Scientist: The starting design is a nanobody against a HEAT repeat domain-containing protein from Actinomycetes.

The target sequence is: MVGCALYGDGDWRQSQQLYLALLDHDDHQVQALAATCLGHLARVHRRLDEDRVVVALRQARRRPHVRGTATDALEDIELFLHPRRARWRGRLWRLVRPWTWF

The nanobody starts as: QVQLQESGGGLVQPGGSLRLSCAASGLTGDILLMSWYRQAPGKERELVATTLADNGATQYADSVKGRFTISRDNAKNTVSLQMNSLKPEDTAVYYCNLYLEEGDSYKTYWGQGTQVTVSS

Modelled complex:
Amino acid sequence: MVGCALYGDGDWRQSQQLYLALLDHDDHQVQALAATCLGHLARVHRRLDEDRVVVALRQARRRPHVRGTATDALEDIELFLHPRRARWRGRLWRLVRPWTWF
Amino acid sequence: QVQLQESGGGLVQPGGSLRLSCAASGLTGDILLMSWYRQAPGKERELVATTLADNGATQYADSVKGRFTISRDNAKNTVSLQMNSLKPEDTAVYYCNLYLEEGDSYKTYWGQGTQVTVSS
Repeated sequence: MVGCALYGDGDWRQSQQLYLALLDHDDHQVQALAATCLGHLARVHRRLDEDRVVVALRQARRRPHVRGTATDALEDIELFLHPRRARWRGRLWRLVRPWTWF
Repeated sequence: QVQLQESGGGLVQPGGSLRLSCAASGLTGDILLMSWYRQAPGKERELVATTLADNGATQYADSVKGRFTISRDNAKNTVSLQMNSLKPEDTAVYYCNLYLEEGDSYKTYWGQGTQVTVSS
């Protein structure tokens, strides 16, 4: 379980820049953590610089040790920043809050 | 020069506790993360715990989750590792690691290591 604890709505840009830098860390576990934290920005803040982050995550996804976390982060970005665009398949329904069922 | 001063290692019985500390000085850039690694005899160095500069994320090796806690004092550029419920399998040299952004590049710095021995 990744322990990304993010404060309020304040410095999402500062956190984004940090996580982008860590995607190129030498340690594979740090790279995977960075990818997960980028997905957490979408979950928590519903904001990030998509042009930079999606490109970086797609490039990171080419690496086997980051592929899973980068894929999960890209799905988080789609689901939480673009909920109307998200597919109606099982993933969306499992993540939608109860009031949206009405 | 960037220097890492580690302390807190030693000999402890199983079930005991130790607190490692690492103070960074001579910084030439912004700290991106601080980590603890360990290396047991005959094994590769492994990441034990890491904490990011924004205090927004920590990560632990599965073998230490729930027993070890990493913490950071940004004002003093110090990272600590509280190690509880120590097991003989935790015996290793523990290394402080610092990842910095220096201008347009990223650099890693290692401490010299501190021995932790868990034995009865």

How does it sit?

Colleague: It has no reliable placement on the target. Every structure and outcome here comes from prediction, with no measurement of binding behind it. Residues are numbered sequentially along each chain, without an antibody numbering scheme. Each step is compared with the parent, meaning the best design so far.

Scientist: Take T108→S in the binder's CDR3, where threonine has no contacts we can assign. What happens?

Colleague: The modelled interface is essentially unchanged, and the parent stays. Serine keeps the hydroxyl and drops a methyl group, but the placement remains uncertain.

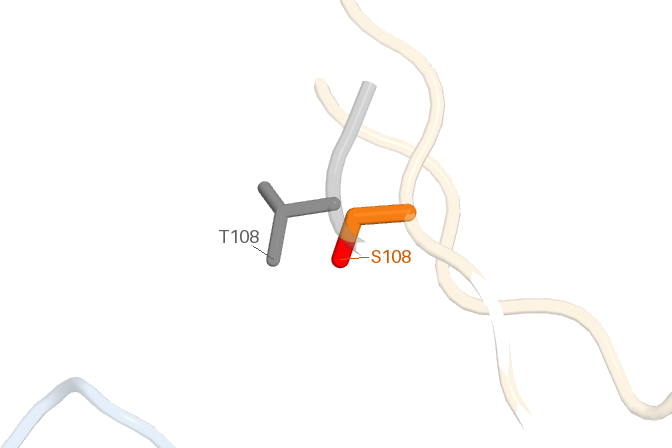
Binder edit T108→S, with the old side chain gray and the new one orange; target residues are blue in these close-ups, though none is near enough to appear here. Throughout, dashed lines are the polar contacts of just the one model drawn; only those that persist from model to model count as bonds in the text.

Scientist: What about G56→S in CDR2? The glycine has no known partner either.

Colleague: The modelled interface deteriorates, so glycine stays. The binder is still unplaced. Glycine allows backbone angles that other residues resist, which might matter in this loop.

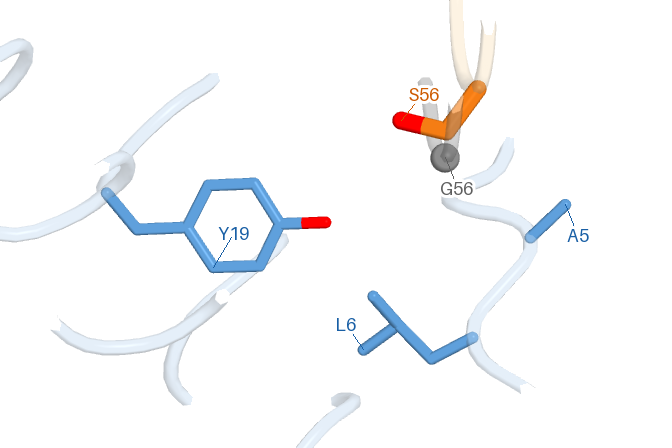
Binder edit G56→S, with target A5, L6 and Y19.

Scientist: D54→Y, also in CDR2, trades an acid with no established contacts for an aromatic ring. How does it fare?

Colleague: This edit makes the modelled interface deteriorate and is dropped. Without a trustworthy pose on either side, the contacts offer no explanation.

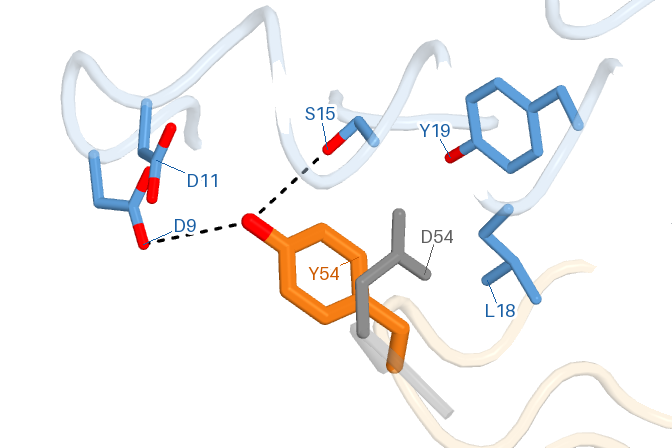
Binder edit D54→Y, with target D9, D11, S15, L18 and Y19.

Scientist: And G56→L, at that same unplaced glycine?

Colleague: The modelled interface deteriorates, and no dependable pose appears. Neither a small polar side chain nor a larger hydrophobic one helps, which suggests the loop prefers glycine's freedom.

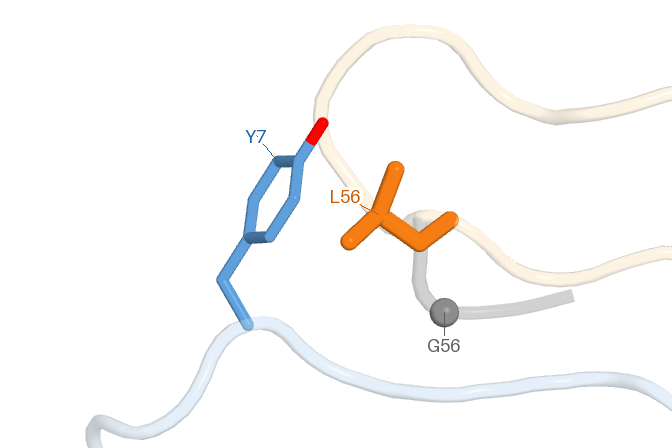
Binder edit G56→L near target Y7, with the old binder overlaid on the new pose.

Scientist: Y106→F removes a hydroxyl in CDR3, from a tyrosine with no defined partner. What follows?

Colleague: A deterioration of the modelled interface, so tyrosine is retained. The placement is too uncertain to say what the hydroxyl contributes.

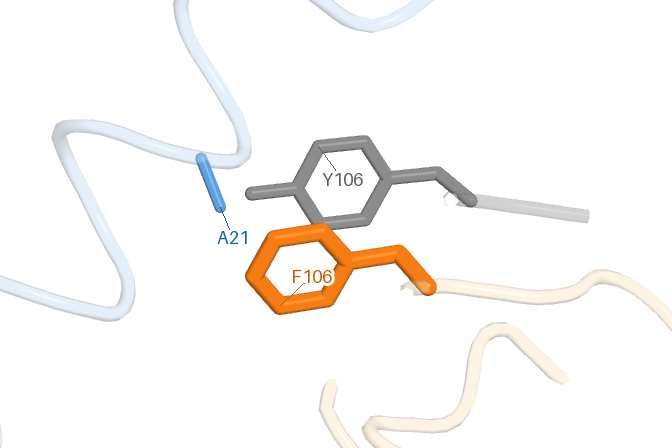
Binder edit Y106→F, with target A21.

Scientist: What does L52→P do in CDR2? We cannot say what the leucine touches.

Colleague: With proline, the modelled interface deteriorates and the binder remains unsettled. Proline restricts the backbone and removes an amide hydrogen, possibly straining the loop. The parent stands.

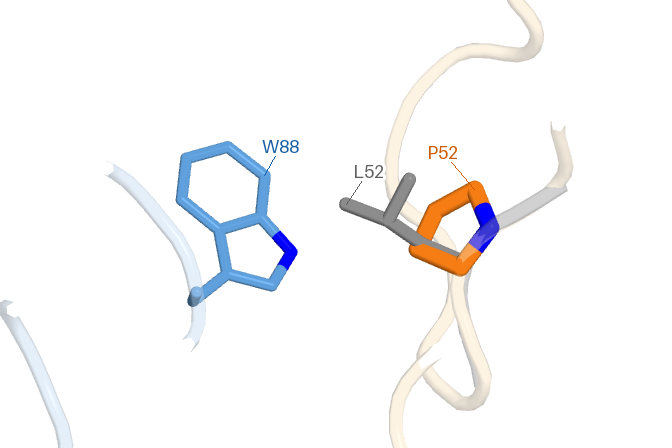
Binder edit L52→P near target W88, with the old binder overlaid on the new pose.

Scientist: How about Y99→Q in CDR3, where the ring's contacts are also unknown?

Colleague: The modelled interface deteriorates here, and the edit is discarded. Glutamine lacks the ring's broad, flat surface, but with no credible pose that is only a possible cause.

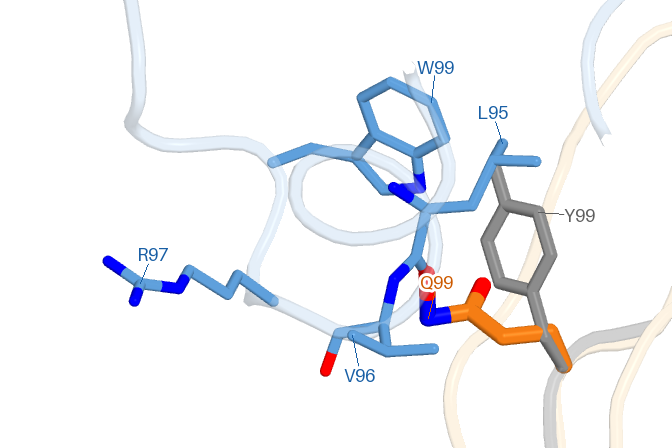
Binder edit Y99→Q near target L95, V96, R97 and W99, with the old binder overlaid on the new pose.

Scientist: L52→T puts a shorter, polar residue in place of the unplaced CDR2 leucine. What is predicted?

Colleague: The modelled interface improves, and this becomes the parent. The binder now has a definable position, with its T52 brushing target L18, Y19 and L22. Those contacts are light, so the benefit may come from loop shape: threonine is compact without imposing proline's backbone restriction.

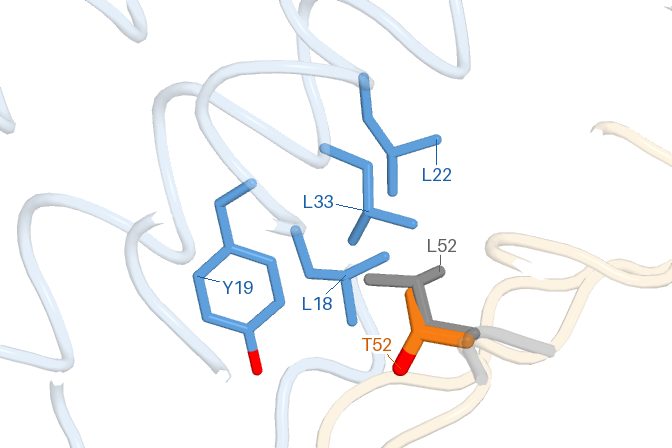
Binder edit L52→T, with target L18, Y19, L22 and L33.

Scientist: What about E102→S in CDR3? The glutamate makes no lasting contact with the target.

Colleague: The modelled interface holds level, and the parent is unchanged. Serine finds no consistent partner either, so this charge seems to matter little.

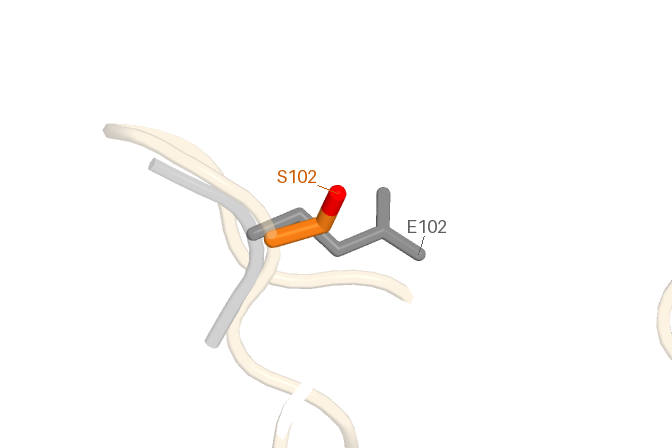
Binder edit E102→S, with no target residue near enough to show.

Scientist: And T108→S on the current parent, where the threonine has no persistent contact?

Colleague: This time the modelled interface improves, and serine is carried forward. It grazes target H25, perhaps approaching more easily without the methyl group. An edit that is neutral in an unplaced binder can evidently matter once there is a pose.

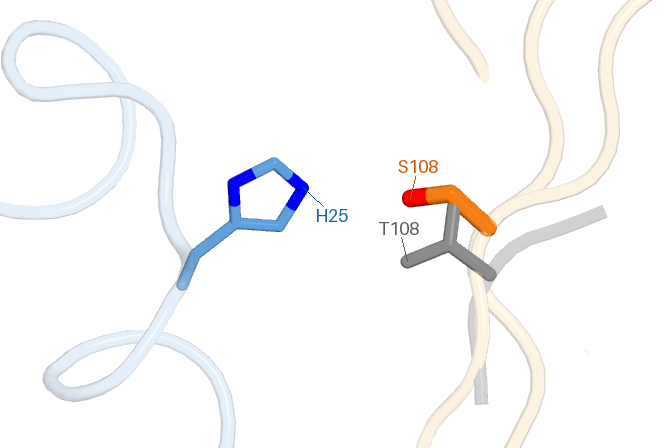
Binder edit T108→S, with target H25.

Scientist: Binder Y99 now rests against target L22 and H25. What does Y99→F do?

Colleague: The modelled interface deteriorates sharply, so tyrosine stays. The binder loses its reliable placement even though the ring is preserved. This parent seems sensitive to losing the hydroxyl, but those packing contacts do not explain why.

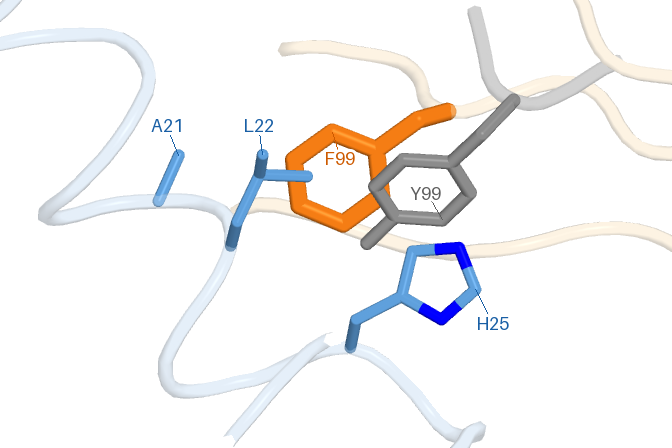
Binder edit Y99→F, with target A21, L22 and H25.

Scientist: T50 in CDR2 only just reaches target L33. What comes of T50→M?

Colleague: There is no appreciable change in the modelled interface, and the edit is not kept. The longer methionine does lie against target V30 and L33, a reasonable hydrophobic match, but added contact does not guarantee a better design.

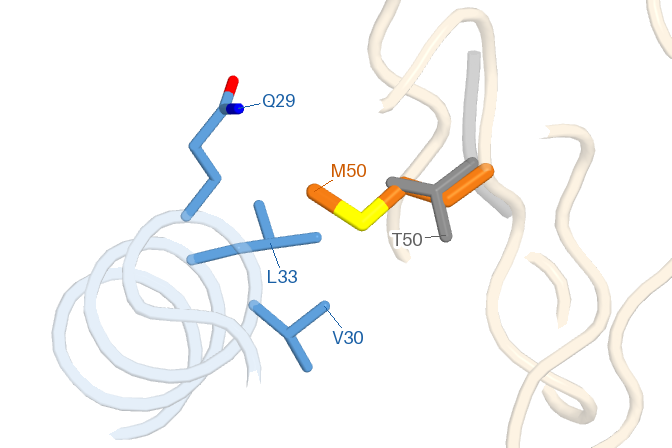
Binder edit T50→M, with target Q29, V30 and L33.

Scientist: Binder D54 hydrogen-bonds to target S15 and Y19 and sits against L18 and Y19. How does D54→I fare?

Colleague: The modelled interface improves greatly, giving a new parent. The pose shifts, and I54 settles against target Q14. Framework residues R45 and L47 gain backbone hydrogen bonds to target Q29, and binder T50 meets target L6. Meanwhile, binder L32 loses its packing with target L18, and binder A57 with target L33.

Giving up the aspartate's hydrogen bonds may free the binder to seat better overall. Since tyrosine does not help in the starting design, compact shape may matter along with the loss of charge.

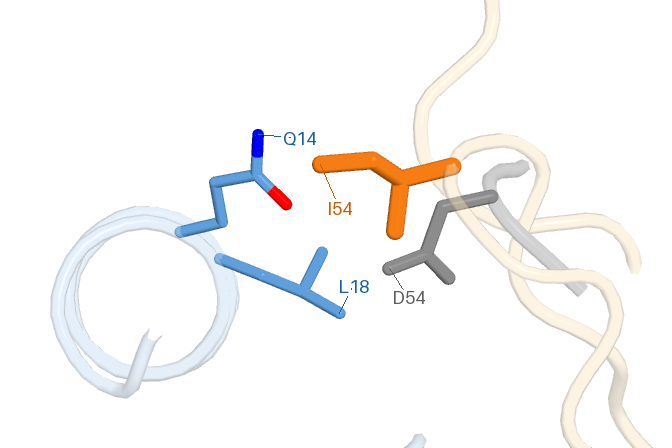
Binder edit D54→I near target Q14 and L18, with the old binder overlaid on the new pose.

Scientist: Consider Y99→F together with E101→Q, both in CDR3. Y99 now hydrogen-bonds to the backbone of target A21, D24 and H25 and leans on A21, L22 and H25. E101 has no regular partner. What happens?

Colleague: The pair improves the modelled interface, and both edits enter the parent. F99 gives up the hydrogen bonds but nestles against target A21, L22, D24 and H25, while Q101 stays out of steady contact. Binder Q59 gains contact with target C4, and binder Y106 with target D24.

The shifted pose may accommodate a plain ring, or removing a negative charge may help near the target's acidic loop. Neither edit can take sole credit, and the earlier Y99→F result comes from a different parent.

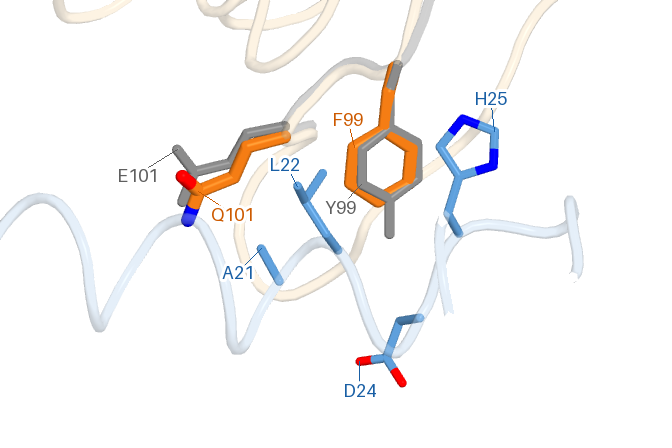
Binder edits Y99→F and E101→Q, with target A21, L22, D24 and H25.

Scientist: Binder S108 now hydrogen-bonds to target D26. What about S108→H?

Colleague: The modelled interface deteriorates severely, and serine remains. The pose is no longer dependable. Histidine can form hydrogen bonds too, but its ring probably does not fit where a small hydroxyl reaches the aspartate.

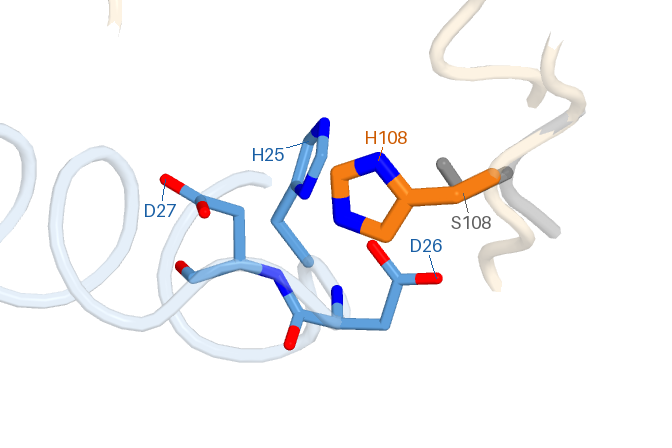
Binder edit S108→H near target H25, D26 and D27, with the variant overlaid on the earlier design's pose.

Scientist: Binder I54 lies against target Q14 and L18. What is the effect of I54→T?

Colleague: The modelled interface stays much the same, and the parent keeps isoleucine. Threonine makes only glancing contact with target L18. Both residues are uncharged and branch close to the backbone, so those features may count for more than extensive hydrophobic contact.

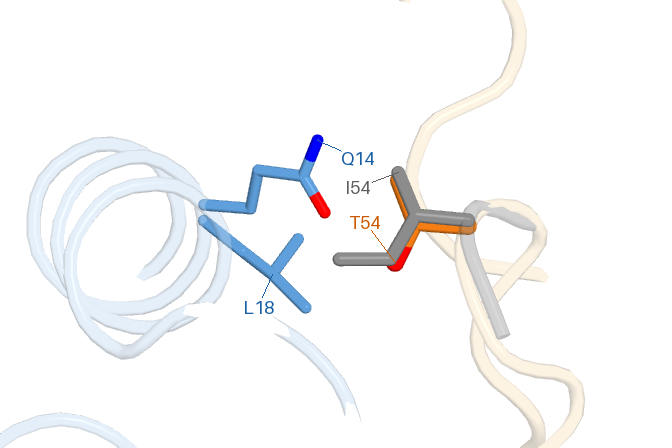
Binder edit I54→T, with target Q14 and L18.

Scientist: What about Q59→S in CDR2 with F99→N in CDR3? Q59 contacts target M1, C4, A5, L6 and L33 and hydrogen-bonds to the backbone of G3 and A5. F99 covers target A21, L22, D24 and H25.

Colleague: Together they bring a steep deterioration of the modelled interface, and both are rejected. The binder adopts a different pose, with S59 skimming target L22 and H25, and N99 hydrogen-bonding to target Y19. Serine lacks glutamine's reach and asparagine lacks the ring, so separate anchors are probably lost at once. Their shares of the damage cannot be separated.

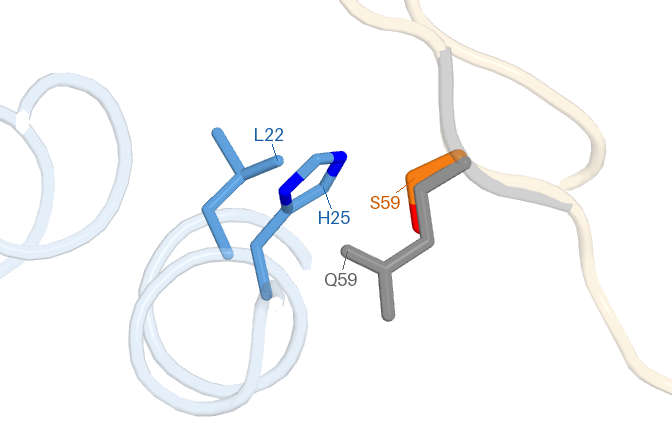
Binder edit Q59→S near target L22 and H25, with the old binder overlaid on the new pose.

Scientist: In CDR1, L32 lightly touches target L18 and A21. What does L32→P give?

Colleague: The modelled interface deteriorates heavily, and leucine stays. No reliable pose survives. Losing such light contacts seems too small a cause, so proline may distort the loop, including the neighbouring binder L33.

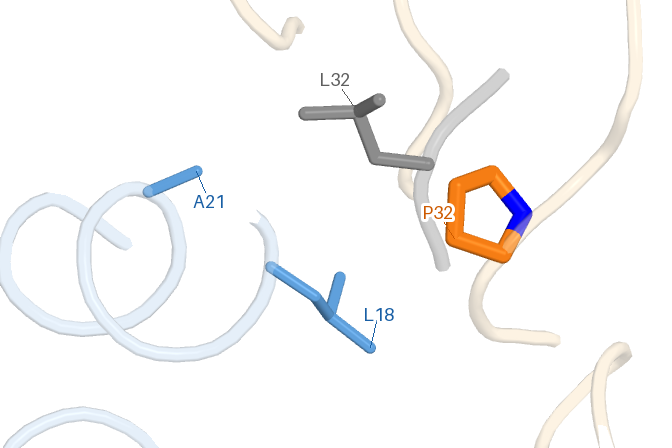
Binder edit L32→P, with target L18 and A21.

Scientist: Which design comes out best overall?

Colleague: The one carrying L52→T, D54→I, Y99→F, E101→Q and T108→S. Its modelled interface improves greatly over the start and is predicted with confidence.

Its sequence is: QVQLQESGGGLVQPGGSLRLSCAASGLTGDILLMSWYRQAPGKERELVATTTAINGATQYADSVKGRFTISRDNAKNTVSLQMNSLKPEDTAVYYCNLFLQEGDSYKSYWGQGTQVTVSS

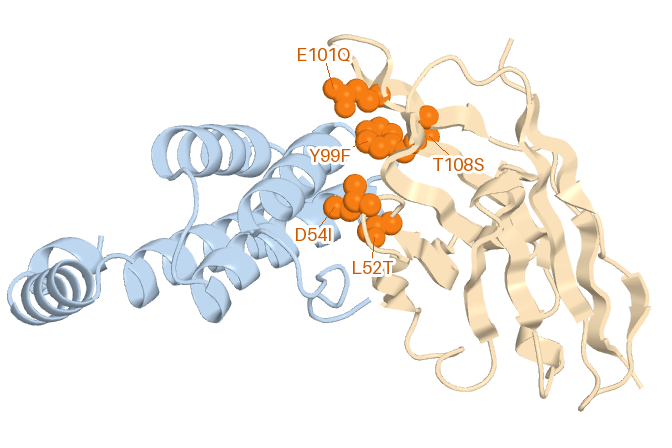
The whole final complex, with the target pale blue, the binder pale orange, and side chains that differ from the start as orange spheres.

Scientist: So what does this target want from a binder?

Colleague: The predictions favor compact, uncharged residues and nonpolar packing against its N-terminal helices and loops. Binder T52 meets target L6 and L18, and I54 meets Q14 and L18, although threonine serves about as well at 54. Binder L33 covers target L22 and V30, and binder A57 rests on target L6 and Y7. An aromatic ring at binder position 99 fits against target A21, L22, D24 and H25, with binder Y106 alongside on A21 and D24.

Around that, they favor well-placed hydrogen bonds. The long polar side chain of binder Q59 reaches the target's N-terminal loop. Binder N97 bonds to target H25, the small S108 and framework W110 to target D26, and framework Y37 to target D27. Binder R45 and L47 add backbone bonds to target Q29.

They disfavor proline at binder positions 32 and 52, bulk at 108, aspartate at 54, and shortening Q59 and F99 together. Replacing G56 or Y106 also looks unhelpful, though that evidence comes only from the unplaced start. The choice between tyrosine and phenylalanine at 99 appears to depend on the rest of the design, so it needs judging afresh whenever the pose moves.